The target is Fur-regulated basic protein FbpA.

Target sequence: MSEEQATKEVKAALRRFSRHELEITAEQYIRYEELKGKLVKISESDIKLMTDNQLRKFIYERDFPDEKWIR

Starting nanobody, numbered sequentially along the chain: EVQLVESGGGLVQPGGSLRLSCAASGFTFYRYMTIGWVRRAPGKGEELVARIIAGDGDTYYADSVKGRFTISADISKNTAYLQMNSLRVEDTAVYYCARSLFPMLSISGFDIWGQGTLVTVSS

In silico complex, binder last:
Amino acid sequence: MSEEQATKEVKAALRRFSRHELEITAEQYIRYEELKGKLVKISESDIKLMTDNQLRKFIYERDFPDEKWIR
Amino acid sequence: EVQLVESGGGLVQPGGSLRLSCAASGFTFYRYMTIGWVRRAPGKGEELVARIIAGDGDTYYADSVKGRFTISADISKNTAYLQMNSLRVEDTAVYYCARSLFPMLSISGFDIWGQGTLVTVSS
Repeated sequence: MSEEQATKEVKAALRRFSRHELEITAEQYIRYEELKGKLVKISESDIKLMTDNQLRKFIYERDFPDEKWIR
Repeated sequence: EVQLVESGGGLVQPGGSLRLSCAASGFTFYRYMTIGWVRRAPGKGEELVARIIAGDGDTYYADSVKGRFTISADISKNTAYLQMNSLRVEDTAVYYCARSLFPMLSISGFDIWGQGTLVTVSS
């Protein structure tokens, strides 16, 4: 139940987010993964080149790795 | 309806301890949510003091508080805590609890904020 509620809330937020909010959220995911010791292949400068929907997919599939972002 | 309510602030001498609480209502903590404590001292900007990723327990502390403060979350009580030990005069600030839906390291991602609780450390 709570994961189902969480996916609904996260999807609504990502669809509502401005370009700026998407960039900040993606950048913080990169920093978070780097702090956990993971090799992150996408840099913060790469974020500037992604479309809004690519950013939504990047964020969502990190929150829910067993799901796919559907436009 | 969705809110965070802080408690536990007060006046304490240097070297003392306080425990702040942050009770959530209108939503429940989920494992990817970030709960953070942000402080604002008079005449200064906001500082992220500590944050926890609710479900996996991953923590971050500002260098200014490492070794003295401990953040925790009790999902069953829908409450986060900040244990503040070895308090110093420079810890004097209003302490705010805040929430983000996403893992985060800065205050720009918080979308729900409490009203704040004043901590005064005075000798």

Every structure and every change in binding described here is a computed prediction, not a measurement.

## Mutant 1: Y30K and L105D

If we make Y30K in CDR1 and L105D in CDR3, do we lose affinity? No, predicted affinity is about the same, and the starting design remains the current lead.

Binder Y30 lies against target E3, A6 and F64, whereas the lysine only grazes A6. Binder D105 keeps the backbone hydrogen bond to target Q28 but loses the leucine's contacts with target R31 and L35. Binder F102 gains contact with target D63, which may offset some of this.

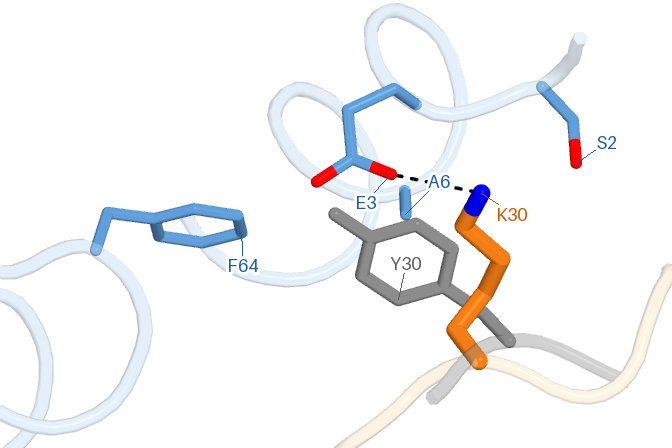
Y30K, with the old side chain in gray, the new one in orange, and target S2, E3, A6 and F64 in blue. Here and below, any dashes link polar atoms that lie close in one sampled model; only those that persist from model to model count as bonds in the text.

## Mutant 2: R51K

Does the R51K variant enhance binding to the target? No, it reduces predicted binding, and the swap is dropped.

This CDR2 arginine has no lasting contact with the target, yet the lysine version cannot be placed on FbpA with confidence. The contacts do not explain why.

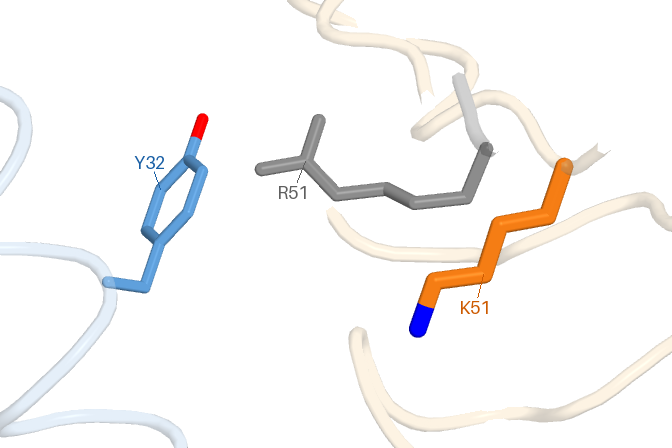
R51K, shown with target Y32.

## Mutant 3: Y32N and L105D

What is the verdict on Y32N with L105D? The pair is predicted to be beneficial, and this mutant becomes the current lead.

In CDR1, binder Y32 rests against target D63, while the smaller asparagine hydrogen-bonds to target Y29 and D63. Binder D105 again gives up target R31 and L35, but now supplements its backbone hydrogen bond to Q28 with further hydrogen bonding. Binder F102 also reaches target D63. Better polar pairing may explain the gain, though this comparison cannot separate the swaps.

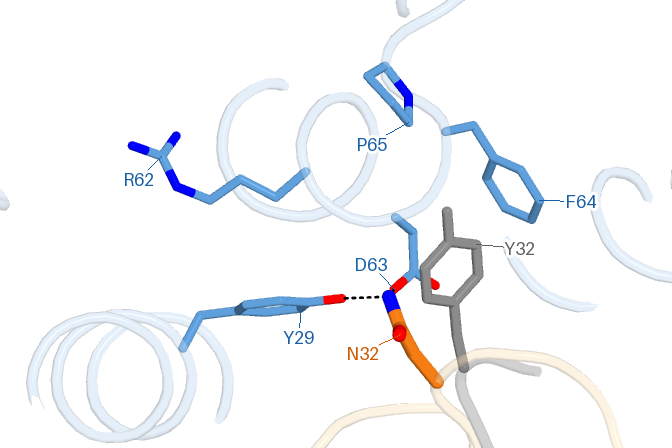
Y32N, shown with target Y29, R62, D63, F64 and P65.

## Mutant 4: Y30K

If we now make Y30K alone, do we lose affinity? No, we are predicted to gain it, and K30 joins the current lead.

The lysine gives up the tyrosine's contacts with target E3 and F64, lies along A6 and V10, and forms a salt bridge with D63. This apparently outweighs losing the contact of binder T28 with target M1 and the salt bridge from binder R31 to target E3. Mutant 1 differs only in having tyrosine at binder position 32, so N32 may be what lets the lysine reach D63.

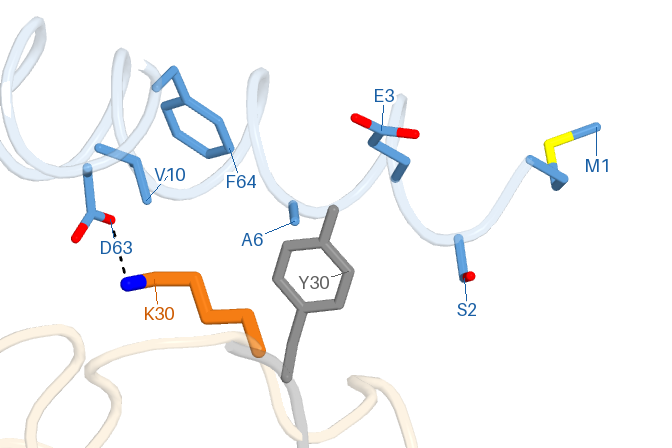
Y30K, shown with target residues including E3, A6, V10, D63 and F64.

## Mutant 5: L101W

Does L101W in CDR3 enhance binding? No, modelled binding weakens, so the leucine stays.

Binder L101 sits against target E9, and tryptophan extends that contact to V10 and A13, while binder T28 regains target M1. However, the salt bridge from binder R99 to target E9 disappears. The bulky ring may cost more by disturbing this charge pair than it earns by covering more surface.

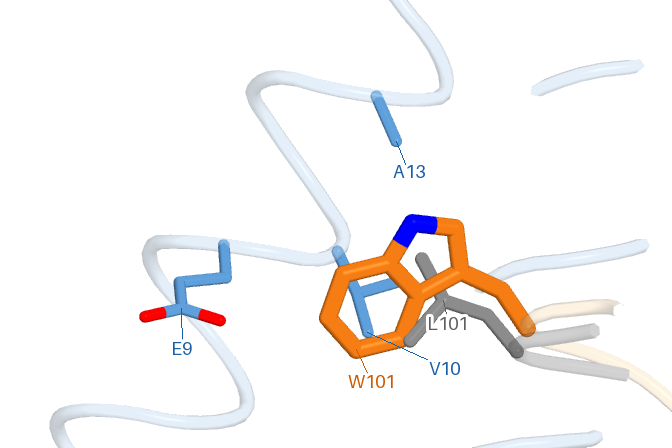
L101W, shown with target E9, V10 and A13.

## Mutant 6: P103T

What is the verdict on P103T in CDR3? It is predicted to be detrimental, and proline is kept.

Both residues lie against target Y29 and Y32, but their neighbors shift. Binder N32 loses its hydrogen bond to target Y29, and binder F102 and M104 lose target D63 and I24, respectively. New contacts with target M1, A13 and Y32 do not compensate. Proline's rigid ring probably holds the loop in a useful shape.

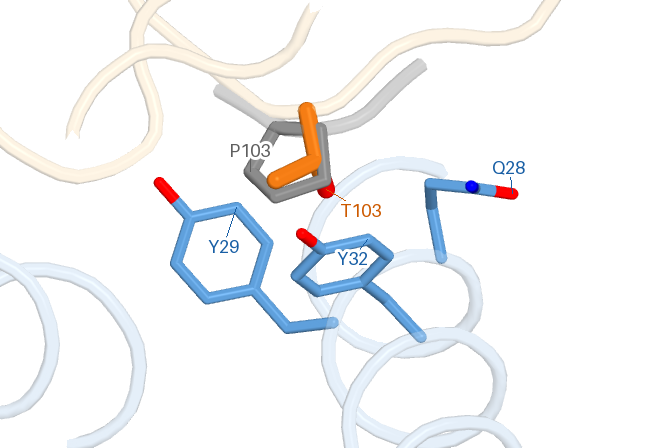
P103T, shown with target Q28, Y29 and Y32.

## Mutant 7: S108W

If we make S108W in CDR3, do we lose affinity? Yes, computed affinity falls, and the swap is discarded.

The serine just brushes target I24, and tryptophan finds no stable partner. Binder D58 gains target Y32, but binder F102 loses target D63, M104 loses I24, and D105 loses its backbone hydrogen bond to Q28. The extra bulk seems to unsettle the loop.

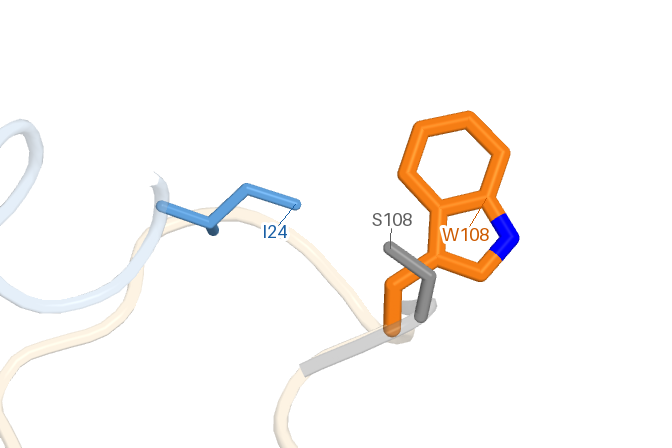
S108W, shown with target I24.

## Mutant 8: D111L

Does the D111L variant enhance binding? No, it greatly reduces predicted binding, and D111 stays.

This aspartate at the base of CDR3 makes no consistent target contact, yet with leucine there is no reliable model of the complex. It may support the loop from within the nanobody, which interface contacts cannot show.

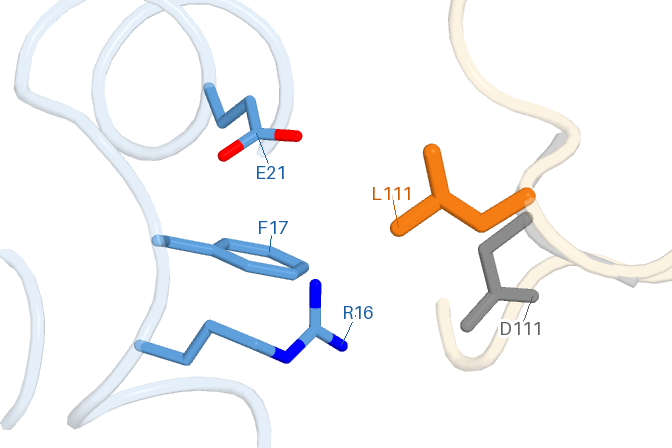
D111L laid onto the current lead's pose, with target R16, F17 and E21.

## Mutant 9: F27Y and I53L

What is the verdict on F27Y in CDR1 with I53L in CDR2? The prediction is unfavorable, and neither is carried forward.

Either ring at binder position 27 only skims target E9, and either side chain at position 53 rests on target Y32. These unchanged contacts explain neither the loss nor which swap causes it.

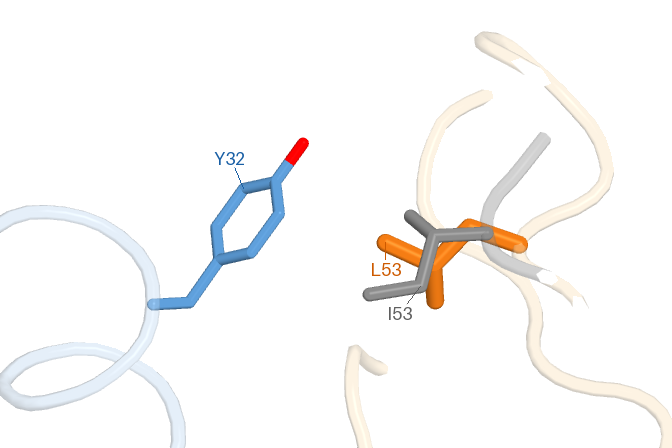
I53L, shown with target Y32.

## Mutant 10: K30F

If we make K30F, do we lose affinity? Yes, predicted affinity falls sharply, so lysine is retained.

Phenylalanine settles against target E3, A6 and F64, as the original tyrosine does, and binder T28 and R31 recover their links to target M1 and E3. The lysine's contact with target V10 and its salt bridge to D63 are gone, suggesting that this charge pair is worth much more than aromatic packing.

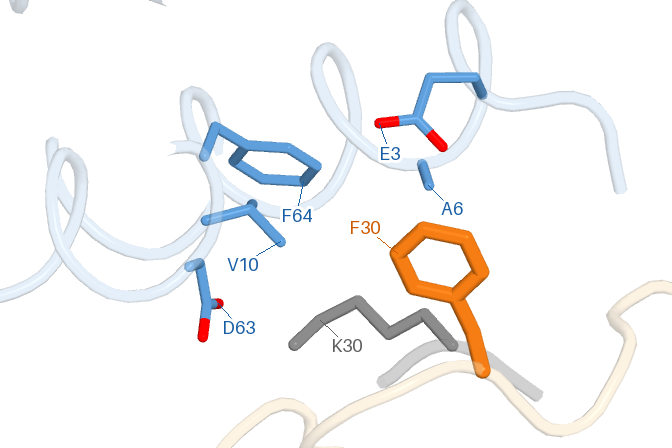
K30F, shown with target E3, A6, V10, D63 and F64.

## Mutant 11: L101P

Does L101P enhance binding? No, it is expected to weaken binding severely, and the current lead stands.

Leucine lies against target E9, whereas the proline mutant has no dependable bound arrangement. Proline restricts the backbone and removes its amide hydrogen, which may distort CDR3 at this position.

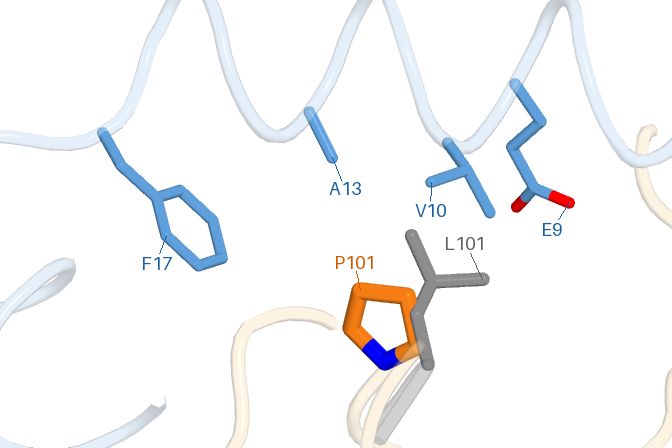
L101P, shown with target E9, V10, A13 and F17.

## Mutant 12: D111E

What is the verdict on D111E? It is computed to be detrimental and is left behind.

Glutamate keeps the charge and reaches far enough to graze target F17, where aspartate has no regular partner. The loss is smaller than with leucine, so both charge and length may matter here.

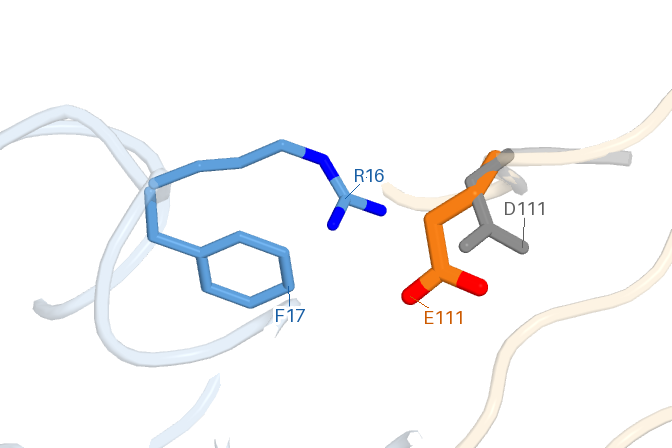
D111E, shown with target R16 and F17.

## Mutant 13: R31K

If we make R31K in CDR1, do we lose affinity? No, predicted affinity is roughly kept, and the current lead is unchanged.

Binder R31 hydrogen-bonds to the backbone of target D63. Lysine meets that residue only lightly, while binder T28 picks up target M1. The hydrogen bond appears dispensable when a flexible, positive side chain remains.

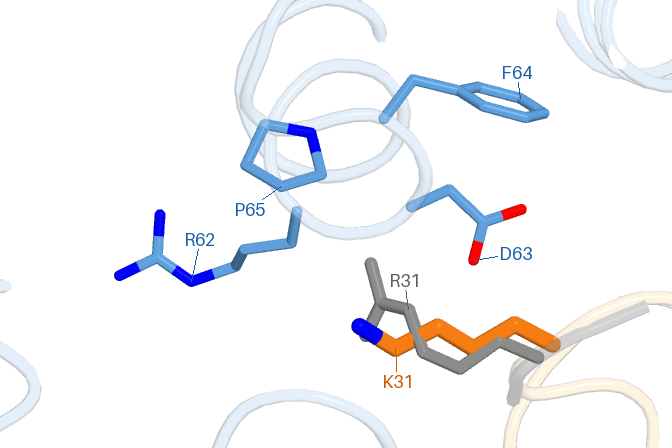
R31K, shown with target R62, D63, F64 and P65.

## Mutant 14: M104S

Does M104S in CDR3 enhance binding? No, it reduces modelled binding, and methionine stays.

Methionine spans target I24 and Q28, while the short serine hardly reaches Q28. Binder N32 and D105 also lose their hydrogen bonds to target Y29 and Q28, and binder F102 loses target D63. Despite new contacts with target Q5 and Y32, the interface seems to need the longer, nonpolar side chain.

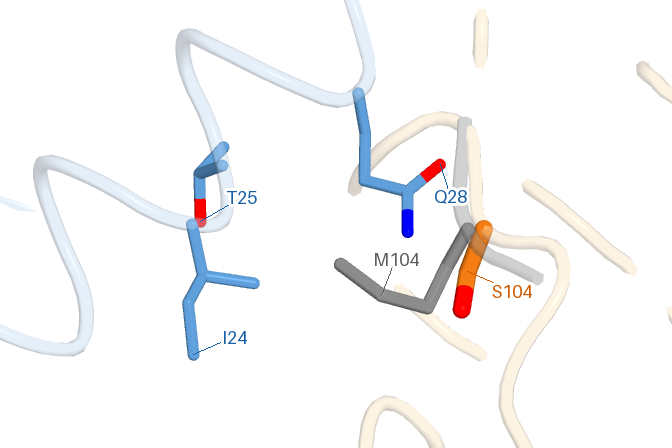
M104S, shown with target I24, T25 and Q28.

## Mutant 15: N32R and L101N

What is the verdict on N32R with L101N? Together they are predicted to be highly detrimental, and both are dropped.

In the current lead, N32 hydrogen-bonds to target Y29 and L101 rests on target E9. The mutant yields no trustworthy placement. Arginine may be too large for one site, or asparagine too polar for the other, but neither can be singled out.

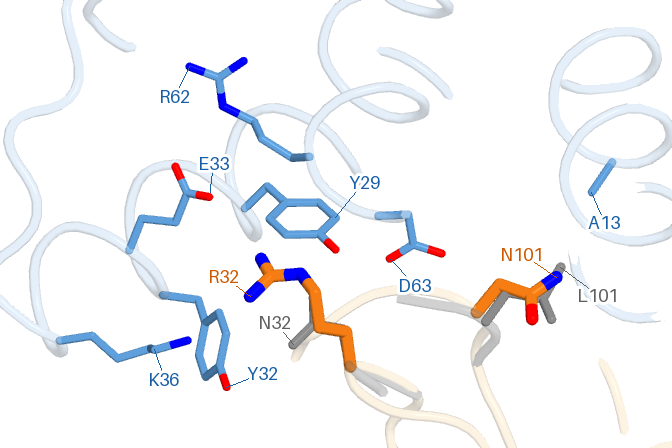
N32R and L101N laid onto the current lead's pose, with target residues including A13, Y29, Y32 and D63.

## Mutant 16: N32S

If we make N32S, do we lose affinity? Yes, expected affinity falls, so N32 remains.

Serine hydrogen-bonds to target D63 in place of asparagine's bond to target Y29. Being small and polar is apparently not enough, and asparagine's reach to Y29 may be what counts.

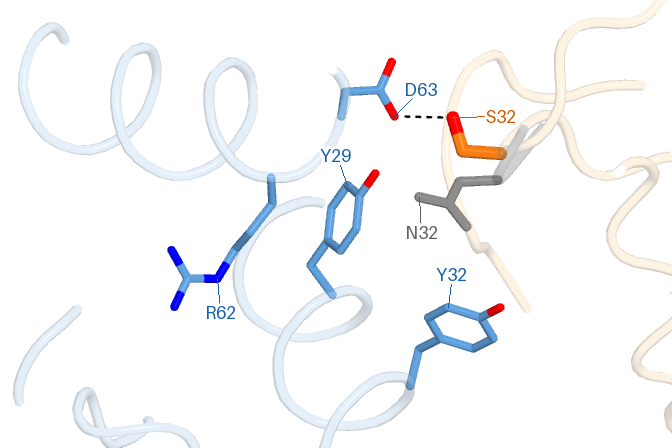
N32S, shown with target Y29, Y32, R62 and D63.

## Mutant 17: S106I

Does S106I in CDR3 enhance binding? Yes, it enhances predicted binding, and this mutant becomes the current lead.

Serine has no persistent target contact, whereas isoleucine nestles against target Q28. Glutamine has a nonpolar stretch below its amide, and covering it plausibly extends the patch that binder M104 and D105 already hold.

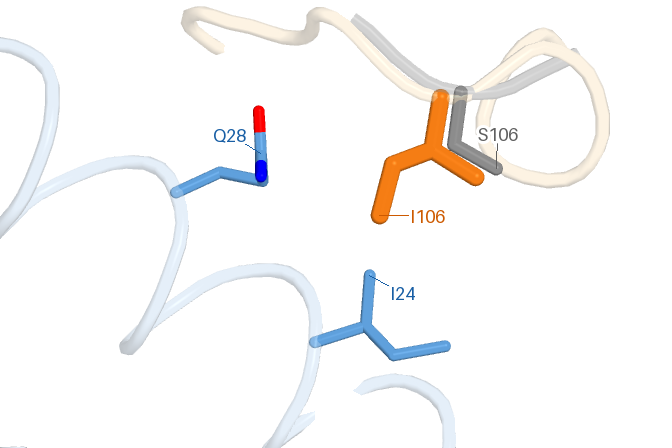
S106I, shown with target I24 and Q28.

## Mutant 18: D105L

What is the verdict on D105L? It is predicted to be about neutral, and the current lead keeps D105.

Restoring leucine removes the salt bridge that the aspartate now makes with target R31, but the backbone hydrogen bond to target Q28 survives. That bond, available to either residue, may matter more than the side chain.

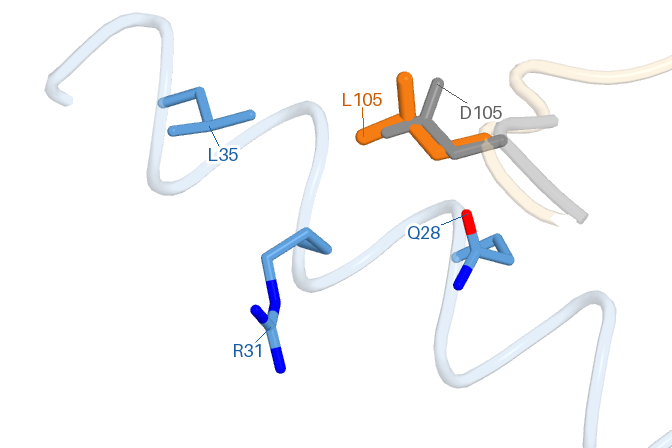
D105L, shown with target Q28, R31 and L35.

## Mutant 19: R31W

If we make R31W in the binder, do we lose affinity? Yes, predicted affinity drops steeply, and the swap is rejected.

Tryptophan trades the arginine's hydrogen bond to the backbone of target D63 for contacts with E3, A6 and F64. Binder K30 then loses target A6 and V10, along with its salt bridge to D63. As with K30F, an aromatic ring on this patch seems a poor exchange for the lysine's interactions.

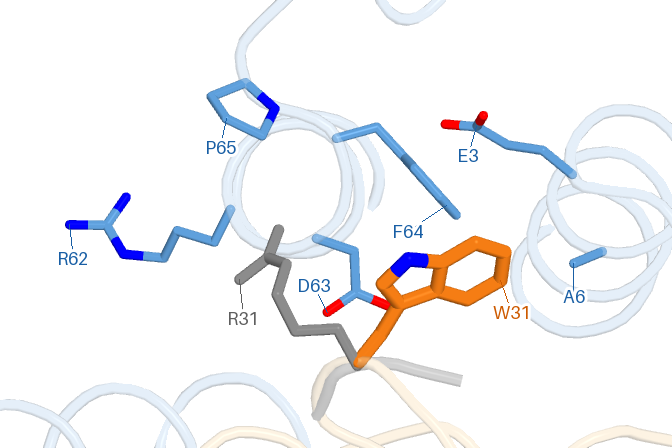
R31W, shown with target residues including E3, A6, D63 and F64.

## The resulting design

The best design overall is mutant 17, which carries Y30K, Y32N, L105D and S106I. It is predicted to bind far better than the starting nanobody, and its interface is modelled with confidence.

Final sequence: EVQLVESGGGLVQPGGSLRLSCAASGFTFKRNMTIGWVRRAPGKGEELVARIIAGDGDTYYADSVKGRFTISADISKNTAYLQMNSLRVEDTAVYYCARSLFPMDIISGFDIWGQGTLVTVSS

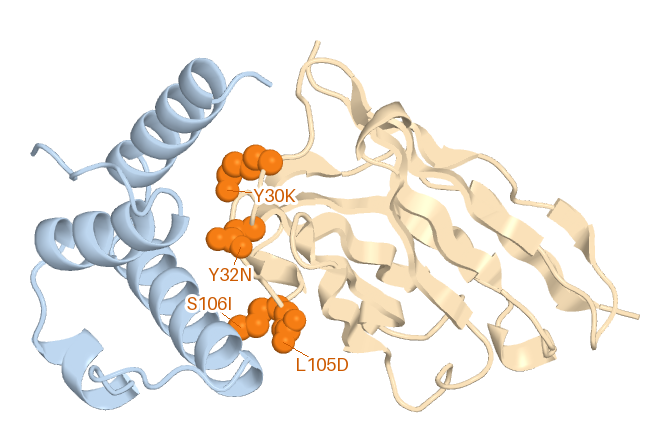
The final complex, with the target in pale blue, the binder in pale orange, and side chains that differ from the start as orange spheres.

## What FbpA wants from a binder

In CDR1, the predictions favor lysine at position 30, paired with target D63, together with asparagine at 32, hydrogen-bonded to target Y29. Position 31 accepts arginine or lysine.

In CDR3, they favor a largely nonpolar surface: leucine at 101, proline at 103, methionine at 104 and isoleucine at 106, covering target E9, I24, Q28, Y29 and Y32. Position 105 bonds through its backbone and takes aspartate or leucine. Binder F102 sits among target V10, L14, F17, T25, Y29, I59 and D63, while binder R99 and CDR2's D56 form salt bridges with target E9 and K36. No swap tests F102, R99 or D56, so their importance is inferred from contacts.

The predictions disfavor aromatic rings at binder positions 30 and 31, tryptophan at 101 or 108, proline at 101, threonine at 103, and serine at 32 or 104. They also favor leaving binder R51 and D111 alone: neither holds the target directly, yet even conservative swaps there weaken predicted binding.